Our target was a DUF309 domain-containing protein, with this sequence: MTAAGRTAKHAHLSAPLSEAERHLLTDEGIRLWNQGAWFACHEAFEALWMAETEQHRDVYKALIQMAAAMHHAERGNNTGAARLFNRACHLLQMRTTSADAAIGIDLVPALHWLQSVVHIVNEANTTTSPPPFRLKRL

We began from a minibinder of 64 residues, with this one: MRKFTKEELEKLDEEMTKFFEEAREEILRRREQGDDDAFFDLFFDWMDLYQEFKDRMRELRKQA

Predicted starting complex, target first:
């Protein structure tokens, strides 16, 4: 079990994260995404989603959906991947202007990447994989 | 309809949070058994239900 998975199991739905814990999980989620560890990446962002009380929960949900979509694509489940990429793209499009600073992740290039991925996966008969993309701290 | 008191809403939130925690733990257990497709299907359903519950509780608290 990864450290992120252990944290997600330990995070009760009403338990807050300290600012230090939130930063560690954010760094961990970015690192896992950039390493292509999709399942572990979703676990890190799930812990952040669980701890978020209101305003940015949909942004964390989008990041979780991005990781799950890459996991499905890697296993050949292109229909599942396409659904999740479309949902994640919508959630990032609808985020508040303060979200990037509050989350600490540069989400502008993530949205641009998702928009290109959605275009690719919605085309019939494409076998093109999503282009590589790296998450960055803001 | 009679308004919920703040105490009633706190009790409801606590009881439903326990239910959501138990459901989440079961979904994680299924993933540990190696059924990744079932895990993601159930997990996103659970997220949607949990979010709807928290949104509804926020609405009810405004009325109490």
């Amino acid at each position: 079990m990864t450290a992120a998975g252990r944290t997600a199991k330990h995070a009760h739905l009403s338990a807050p994260l300290s600012e230090a814990e939130r930063h560690l999980l954010t760094d961990e989620g970015i690192r896992l995404w950039n390493q292509g560890a999709w399942f572990a990446c979703h676990e890190a962002f799930e812990a952040l989603w669980m701890a978020e009380t209101e305003q940015h929960r949909d942004v964390y949900k989008a990041l979780i959906q991005m990781a799950a979509a890459m996991h499905h694509a890697e296993r050949g489940n292109n229909t599942g991947a396409a659904r999740l990429f479309n949902r994640a793209c919508h959630l990032l499009q609808m985020r508040t202007t303060s979200a990037d600073a509050a989350i600490g992740i540069d989400l502008v290039p993530a949205l641009h990447w998702l928009q290109s991925v959605v275009h690719i996966v919605n085309e019939a008969n494409t076998t093109t994989s999503p282009p590589p993309f790296r998450l960055k701290r803001l | 309809m009679r308004k919920f008191t703040k105490e009633e809403l706190e009790k409801l939130d606590e009881e439903m949070t326990k239910f959501f925690e138990e459901a989440r733990e079961e979904i994680l257990r299924r993933r540990e058994q190696g059924d990744d497709d079932a895990f993601f299907d159930l997990f996103f359903d659970w997220m949607d239900l949990y979010q709807e519950f928290k949104d509804r509780m926020r609405e009810l608290r405004k009325q109490a």

The site was mostly helical, and the binder met it chiefly with its second helix. In the middle, binder F40 and F44 lay against a target surface that included F39, H42, I64 and A68, while binder W46, M47 and Y50 gathered around target W49. Salt bridges surrounded them, joining binder R24, D36, D48 and R58 to target E46, R75, K61 and E54, respectively.

Every structure and outcome I will describe came from computation, and none was measured at the bench. Each variant was built on the best design so far, which I will call the incumbent, and compared with it.

Let us start with M47D. This methionine, on the binder's second helix, rested against target W49 and K61. The mutation was predicted to be harmful, and the starting design stayed. The variant could not be placed reliably on the target, so I have no new contacts to report. A short, charged aspartate was probably a poor substitute for a flexible, greasy chain beside a tryptophan ring.

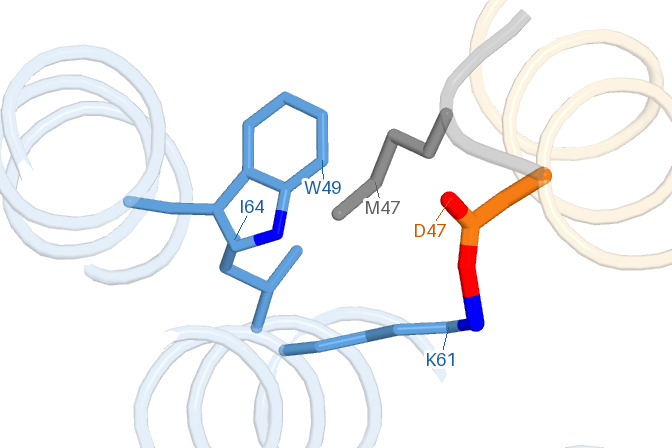
Binder mutation M47D is shown with the old side chain in gray, the new one in orange, and target W49, K61 and I64 in blue. These views use one predicted model apiece and draw its polar contacts as dashes; the text follows the consensus of the predictions, so the two can differ.

The next variant paired Q51E with K54R, further along that helix. Binder Q51 had only grazed target W49 and R57, and binder K54 had only grazed R57. This variant was expected to be a stronger binder, and it became the incumbent. The new E51 lay against target W49 and R57, hydrogen-bonded to W49 and formed a salt bridge with K61, although it also approached the like charge of target D58. Binder R54 still made little contact. That pointed toward the glutamate, though the two mutations were not separated here.

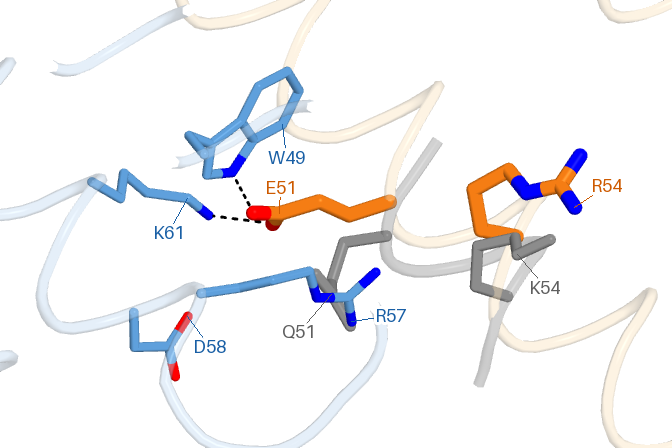
Binder mutations Q51E and K54R are shown with target W49, R57, D58 and K61.

Then came F39R. Both chains happened to have a phenylalanine numbered 39, and the binder's sat against the target's, as well as against target H42. The mutation was predicted to be harmful and was dropped. The arginine found no lasting partner, and its surroundings shifted: among other changes, target E46 traded its salt bridge with binder R24 for one with binder R31. My inference is that the two target rings were better matched by another ring.

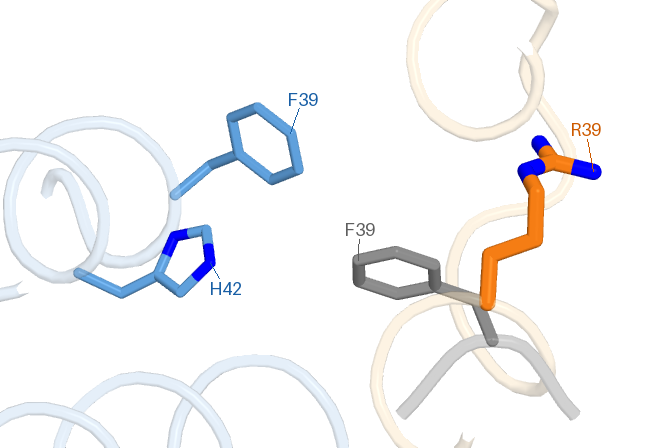
Binder mutation F39R is shown beside target F39 and H42.

Another variant combined E25R, R31A and E51Q. On the binder's first helix, E25 had no regular contact and R31 leaned on target F39, while binder E51 held its network around target W49 and K61. The result was expected to be a weaker binder, so the incumbent stood. A31 lost touch with the target, R25 gained nothing, and Q51 merely brushed target D58. Binder D36 also lost a hydrogen bond to target H71. Removing the charge at 51 or the long side chain at 31 could each have contributed.

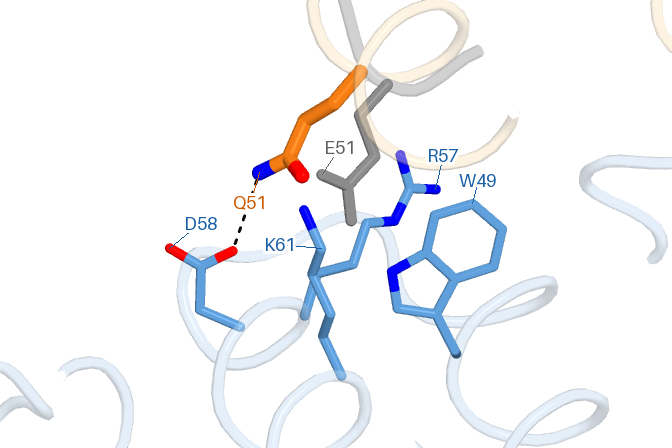
Binder mutation E51Q is shown among target W49, R57, D58 and K61.

What about R58A? In the incumbent, this second-helix arginine sat close to target R57, another positive charge. The mutation was predicted to be harmless, but it offered no advantage and was not kept. The alanine made no lasting contact. Perhaps any relief from repulsion was offset by losing the attraction to target E54 seen in the starting design.

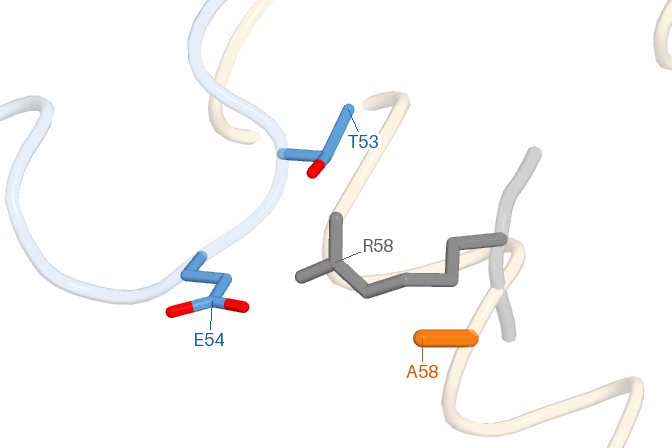
Binder mutation R58A is shown near target T53 and E54.

R31K changed the binder arginine that leaned on target F39. This variant was expected to bind about as well as the incumbent, which stayed in place. Lysine lay against the same ring, suggesting that either long, positively charged side chain could do the job.

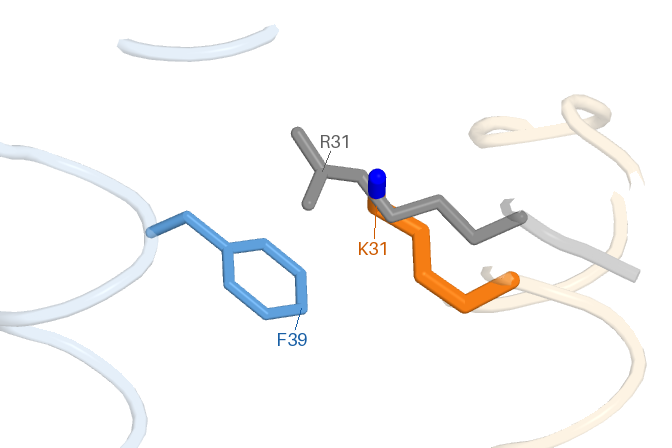
Binder mutation R31K is shown next to target F39.

D13N took the charge off a first-helix binder residue that had no consistent contact with the target. It was predicted to be helpful and was carried forward. The asparagine made no consistent contact either. Elsewhere, binder E51 gained a salt bridge with target R57, and binder R54 gained a hydrogen bond to the backbone of target M50. The contacts did not explain how a change at position 13 led to this.

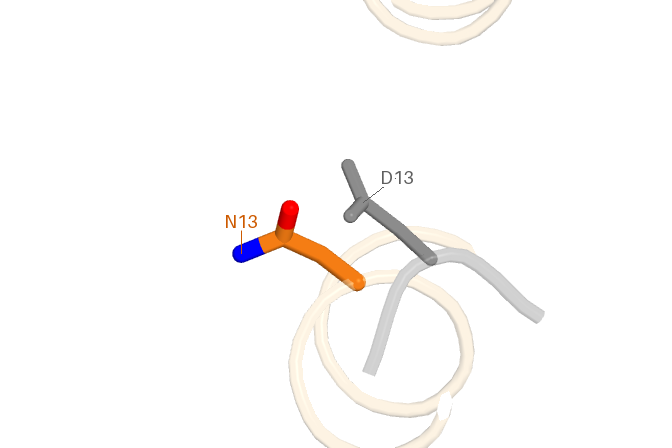
Binder mutation D13N is shown, with no target residue near enough to be drawn.

Now consider R31M, F40Y and Y50S together. Binder R31 touched target F39, and binder F40 nestled among target F39, H42, A68, H71 and H72. Binder Y50 lay against target L13 and W49 and hydrogen-bonded to S14. The variant was expected to be a much weaker binder and was discarded. No trustworthy bound arrangement emerged. It had lost a charge, added a hydroxyl in a closely surrounded spot and given up a large ring, and I cannot say which mattered most.

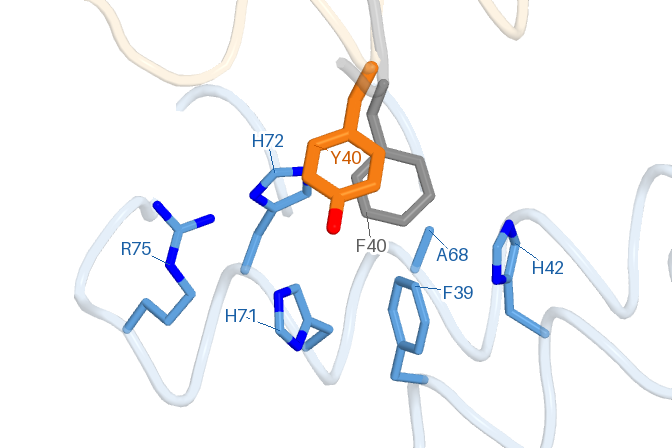
Binder mutation F40Y is shown among target F39, H42, A68, H71, H72 and R75.

F39Y returned to the binder phenylalanine that faced target F39 and H42. This mutation was predicted to be helpful, and the variant took over as incumbent. Tyrosine kept both contacts and added a hydrogen bond to target H42. Binder F43 and M47 also came into contact with target I64, while binder R58 lost its contact with target E54. The likely advantage was a ring that preserved the packing while offering the histidine a polar partner.

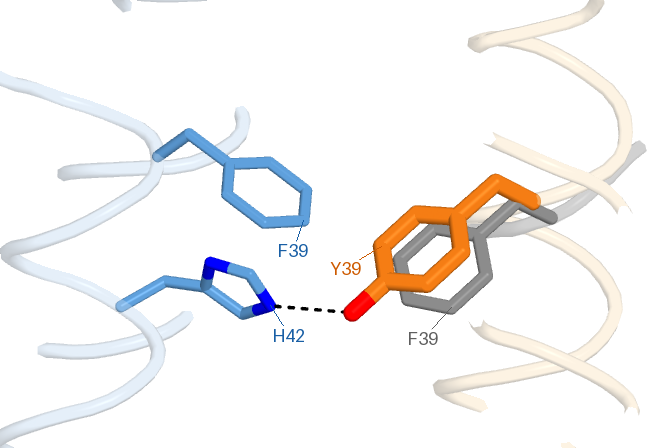
Binder mutation F39Y is shown beside target F39 and H42.

With R31Q, the binder arginine against target F39 became a neutral amide. The change was predicted to be very harmful, and arginine stayed. Glutamine still touched the ring, but contacts disappeared elsewhere: binder D37 with target N77, binder M47 with target I64, and the salt bridge from binder E51 to target R57. Since lysine had been tolerated, length and positive charge seemed to matter beyond simply touching the ring.

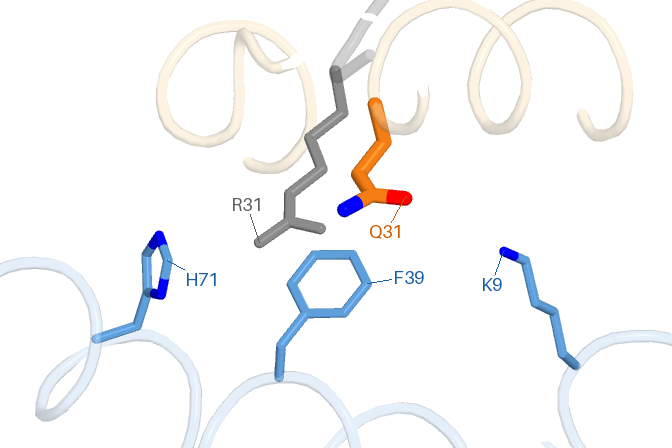
Binder mutation R31Q is shown with target K9, F39 and H71.

Next was M47E, at the binder methionine that by now touched target W49, K61 and I64. The variant was expected to be a far weaker binder and was set aside. Its position on the target could not be modelled with confidence. Glutamate reaches further than aspartate, yet both fared badly, which suggested that this largely nonpolar spot disfavored an acid despite the nearby lysine.

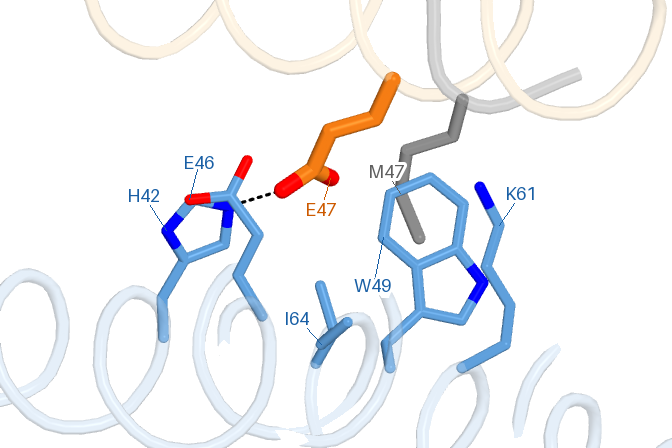
Binder mutation M47E is shown with target H42, E46, W49, K61 and I64.

M47F put an aromatic ring in place of the same methionine, amid target W49, K61 and I64. It was predicted to be strongly harmful, so methionine remained. The phenylalanine touched the same residues, and binder R54 moved near the like charge of target R57. Those contacts hardly accounted for so large a loss. Being hydrophobic was apparently not enough, and methionine's slim, flexible shape may have mattered too.

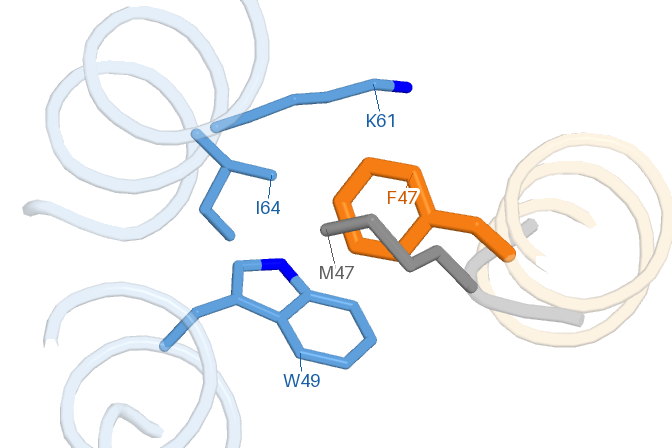
Binder mutation M47F is shown with target W49, K61 and I64.

The following variant replaced three binder acids through D36P, D37K and E51K. D36 had a hydrogen bond to target H71 and a salt bridge with target R75, D37 hydrogen-bonded to target N77, and E51 engaged target W49, R57 and K61. This was expected to be a much weaker binder, and the incumbent held. No dependable complex was obtained. Plausibly, the lysines were repelled by the target's positive residues, though the proline might also have disturbed the helix.

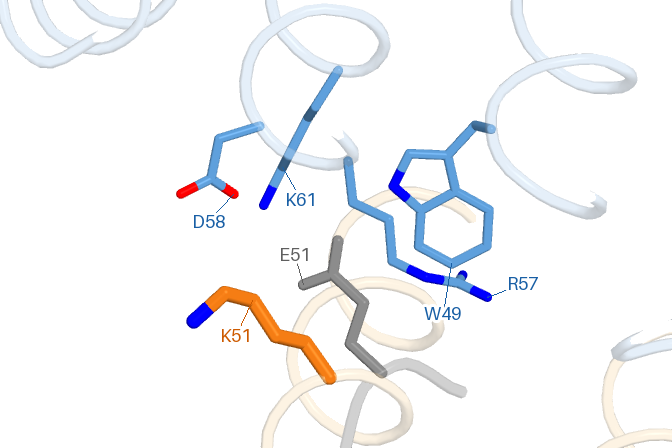
Binder mutation E51K is shown among target W49, R57, D58 and K61.

Then E25S, D37A and Y39L arrived together. Binder E25 skimmed target H10, binder D37 bonded to target N77, and binder Y39 engaged target F39 and H42. The combination was predicted to be very harmful and was not adopted. S25 and L39 had no lasting contacts, and A37 only brushed target H72 and N77. Binder R31 picked up target H42 and E46, as it had with F39R. That echo suggested a cost to losing the ring at 39, although the other mutations could have shared the blame.

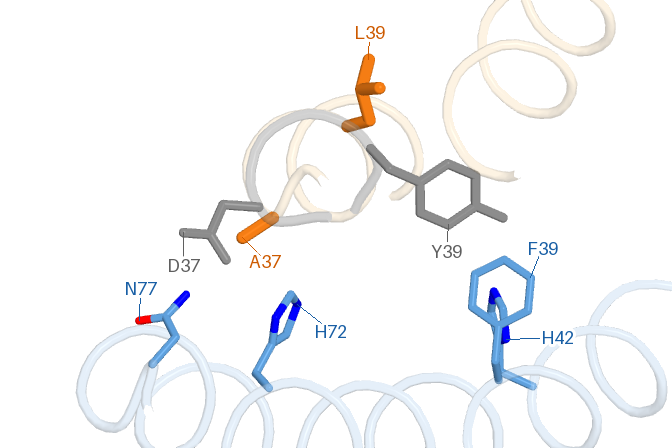
Binder mutations D37A and Y39L are shown with target F39, H42, H72 and N77.

E25K and R31A both fell on the binder's first helix, where E25 skimmed target H10 and R31 rested on target F39. The variant was expected to be a far weaker binder, leaving the incumbent unchanged. K25 found no regular partner, A31 scarcely reached the ring, and binder D36, F43 and M47 each lost some packing. This fitted a preference for a long, positive residue at 31, although the charge reversal at 25 was never tested alone.

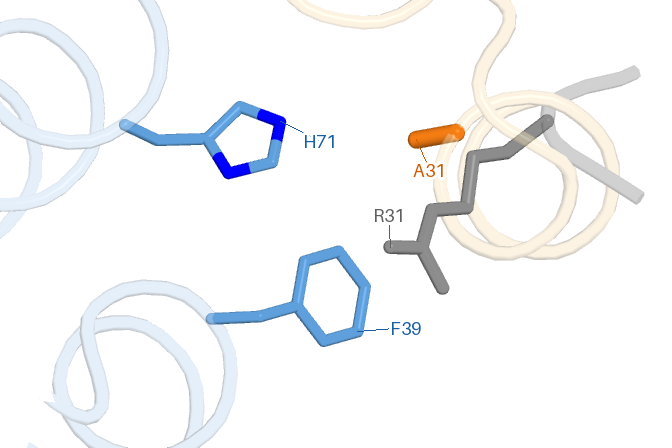
Binder mutation R31A is shown with target F39 and H71.

On the second helix, F43K, D48E and R61Y came as a set. Binder F43 lay against target H42, E46 and I64, binder D48 formed a salt bridge with target K61, and binder R61 had no regular contact. The set was predicted to be helpful, and all three were kept. K43 lay alongside target E46 and formed a salt bridge with it. Neither E48 nor Y61 held a contact, and binder M47 lost touch with target I64. The new charge pair may have outweighed those losses, but no variant isolated it.

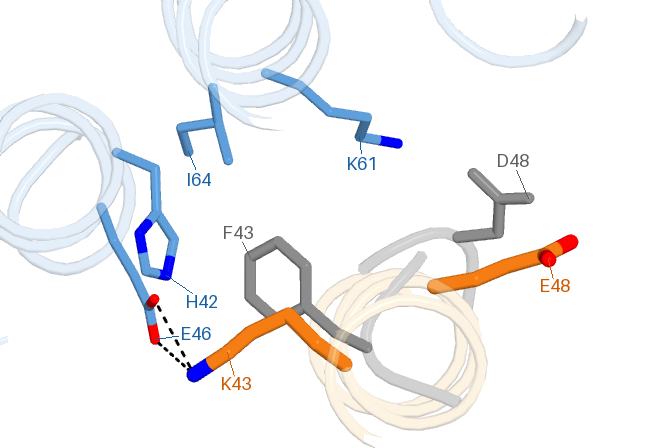
Binder mutations F43K and D48E are shown with target H42, E46, K61 and I64.

That variant was the best overall. It carried D13N, F39Y, F43K, D48E, Q51E, K54R and R61Y, its interface was modelled with confidence, and it was expected to be a much stronger binder than the starting design.

Here is its sequence: MRKFTKEELEKLNEEMTKFFEEAREEILRRREQGDDDAYFDLKFDWMELYEEFRDRMRELYKQA

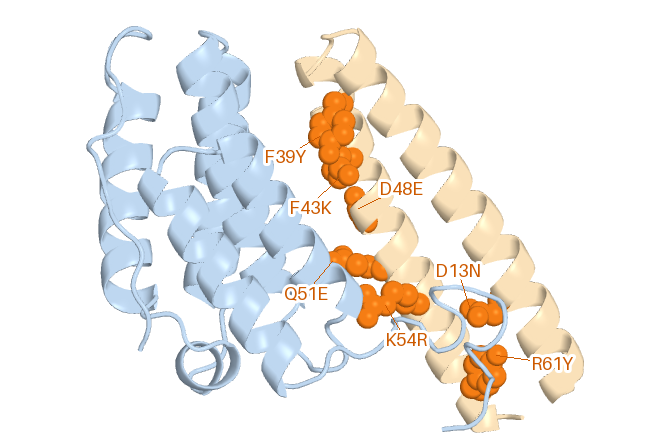
The whole final complex is shown with the target in pale blue, the binder in pale orange, and side chains that differ from the start as orange spheres.

So what did this target want from a binder? The predictions favored a helix with an aromatic and hydrophobic center. At binder position 39 they favored a ring, especially a tyrosine that could hydrogen-bond to target H42. At 47 they favored methionine against target W49 and K61. Binder F40, F44, W46 and Y50 completed that surface, although none was tested alone.

Around the center, the favored designs matched the target's charges. Binder D36 and D37 faced target R75, binder E51 faced target R57 and K61, and binder R24 and K43 faced target E46, with the evidence coming from modelled contacts and grouped mutations. At binder position 31, the predictions favored a long, positive side chain, either arginine or lysine.

They argued against an acid or a phenylalanine at binder position 47, against giving up the ring at 39, and against a neutral residue at 31. More tentatively, they also argued against removing or reversing the binder's negative charges at 36, 37 and 51.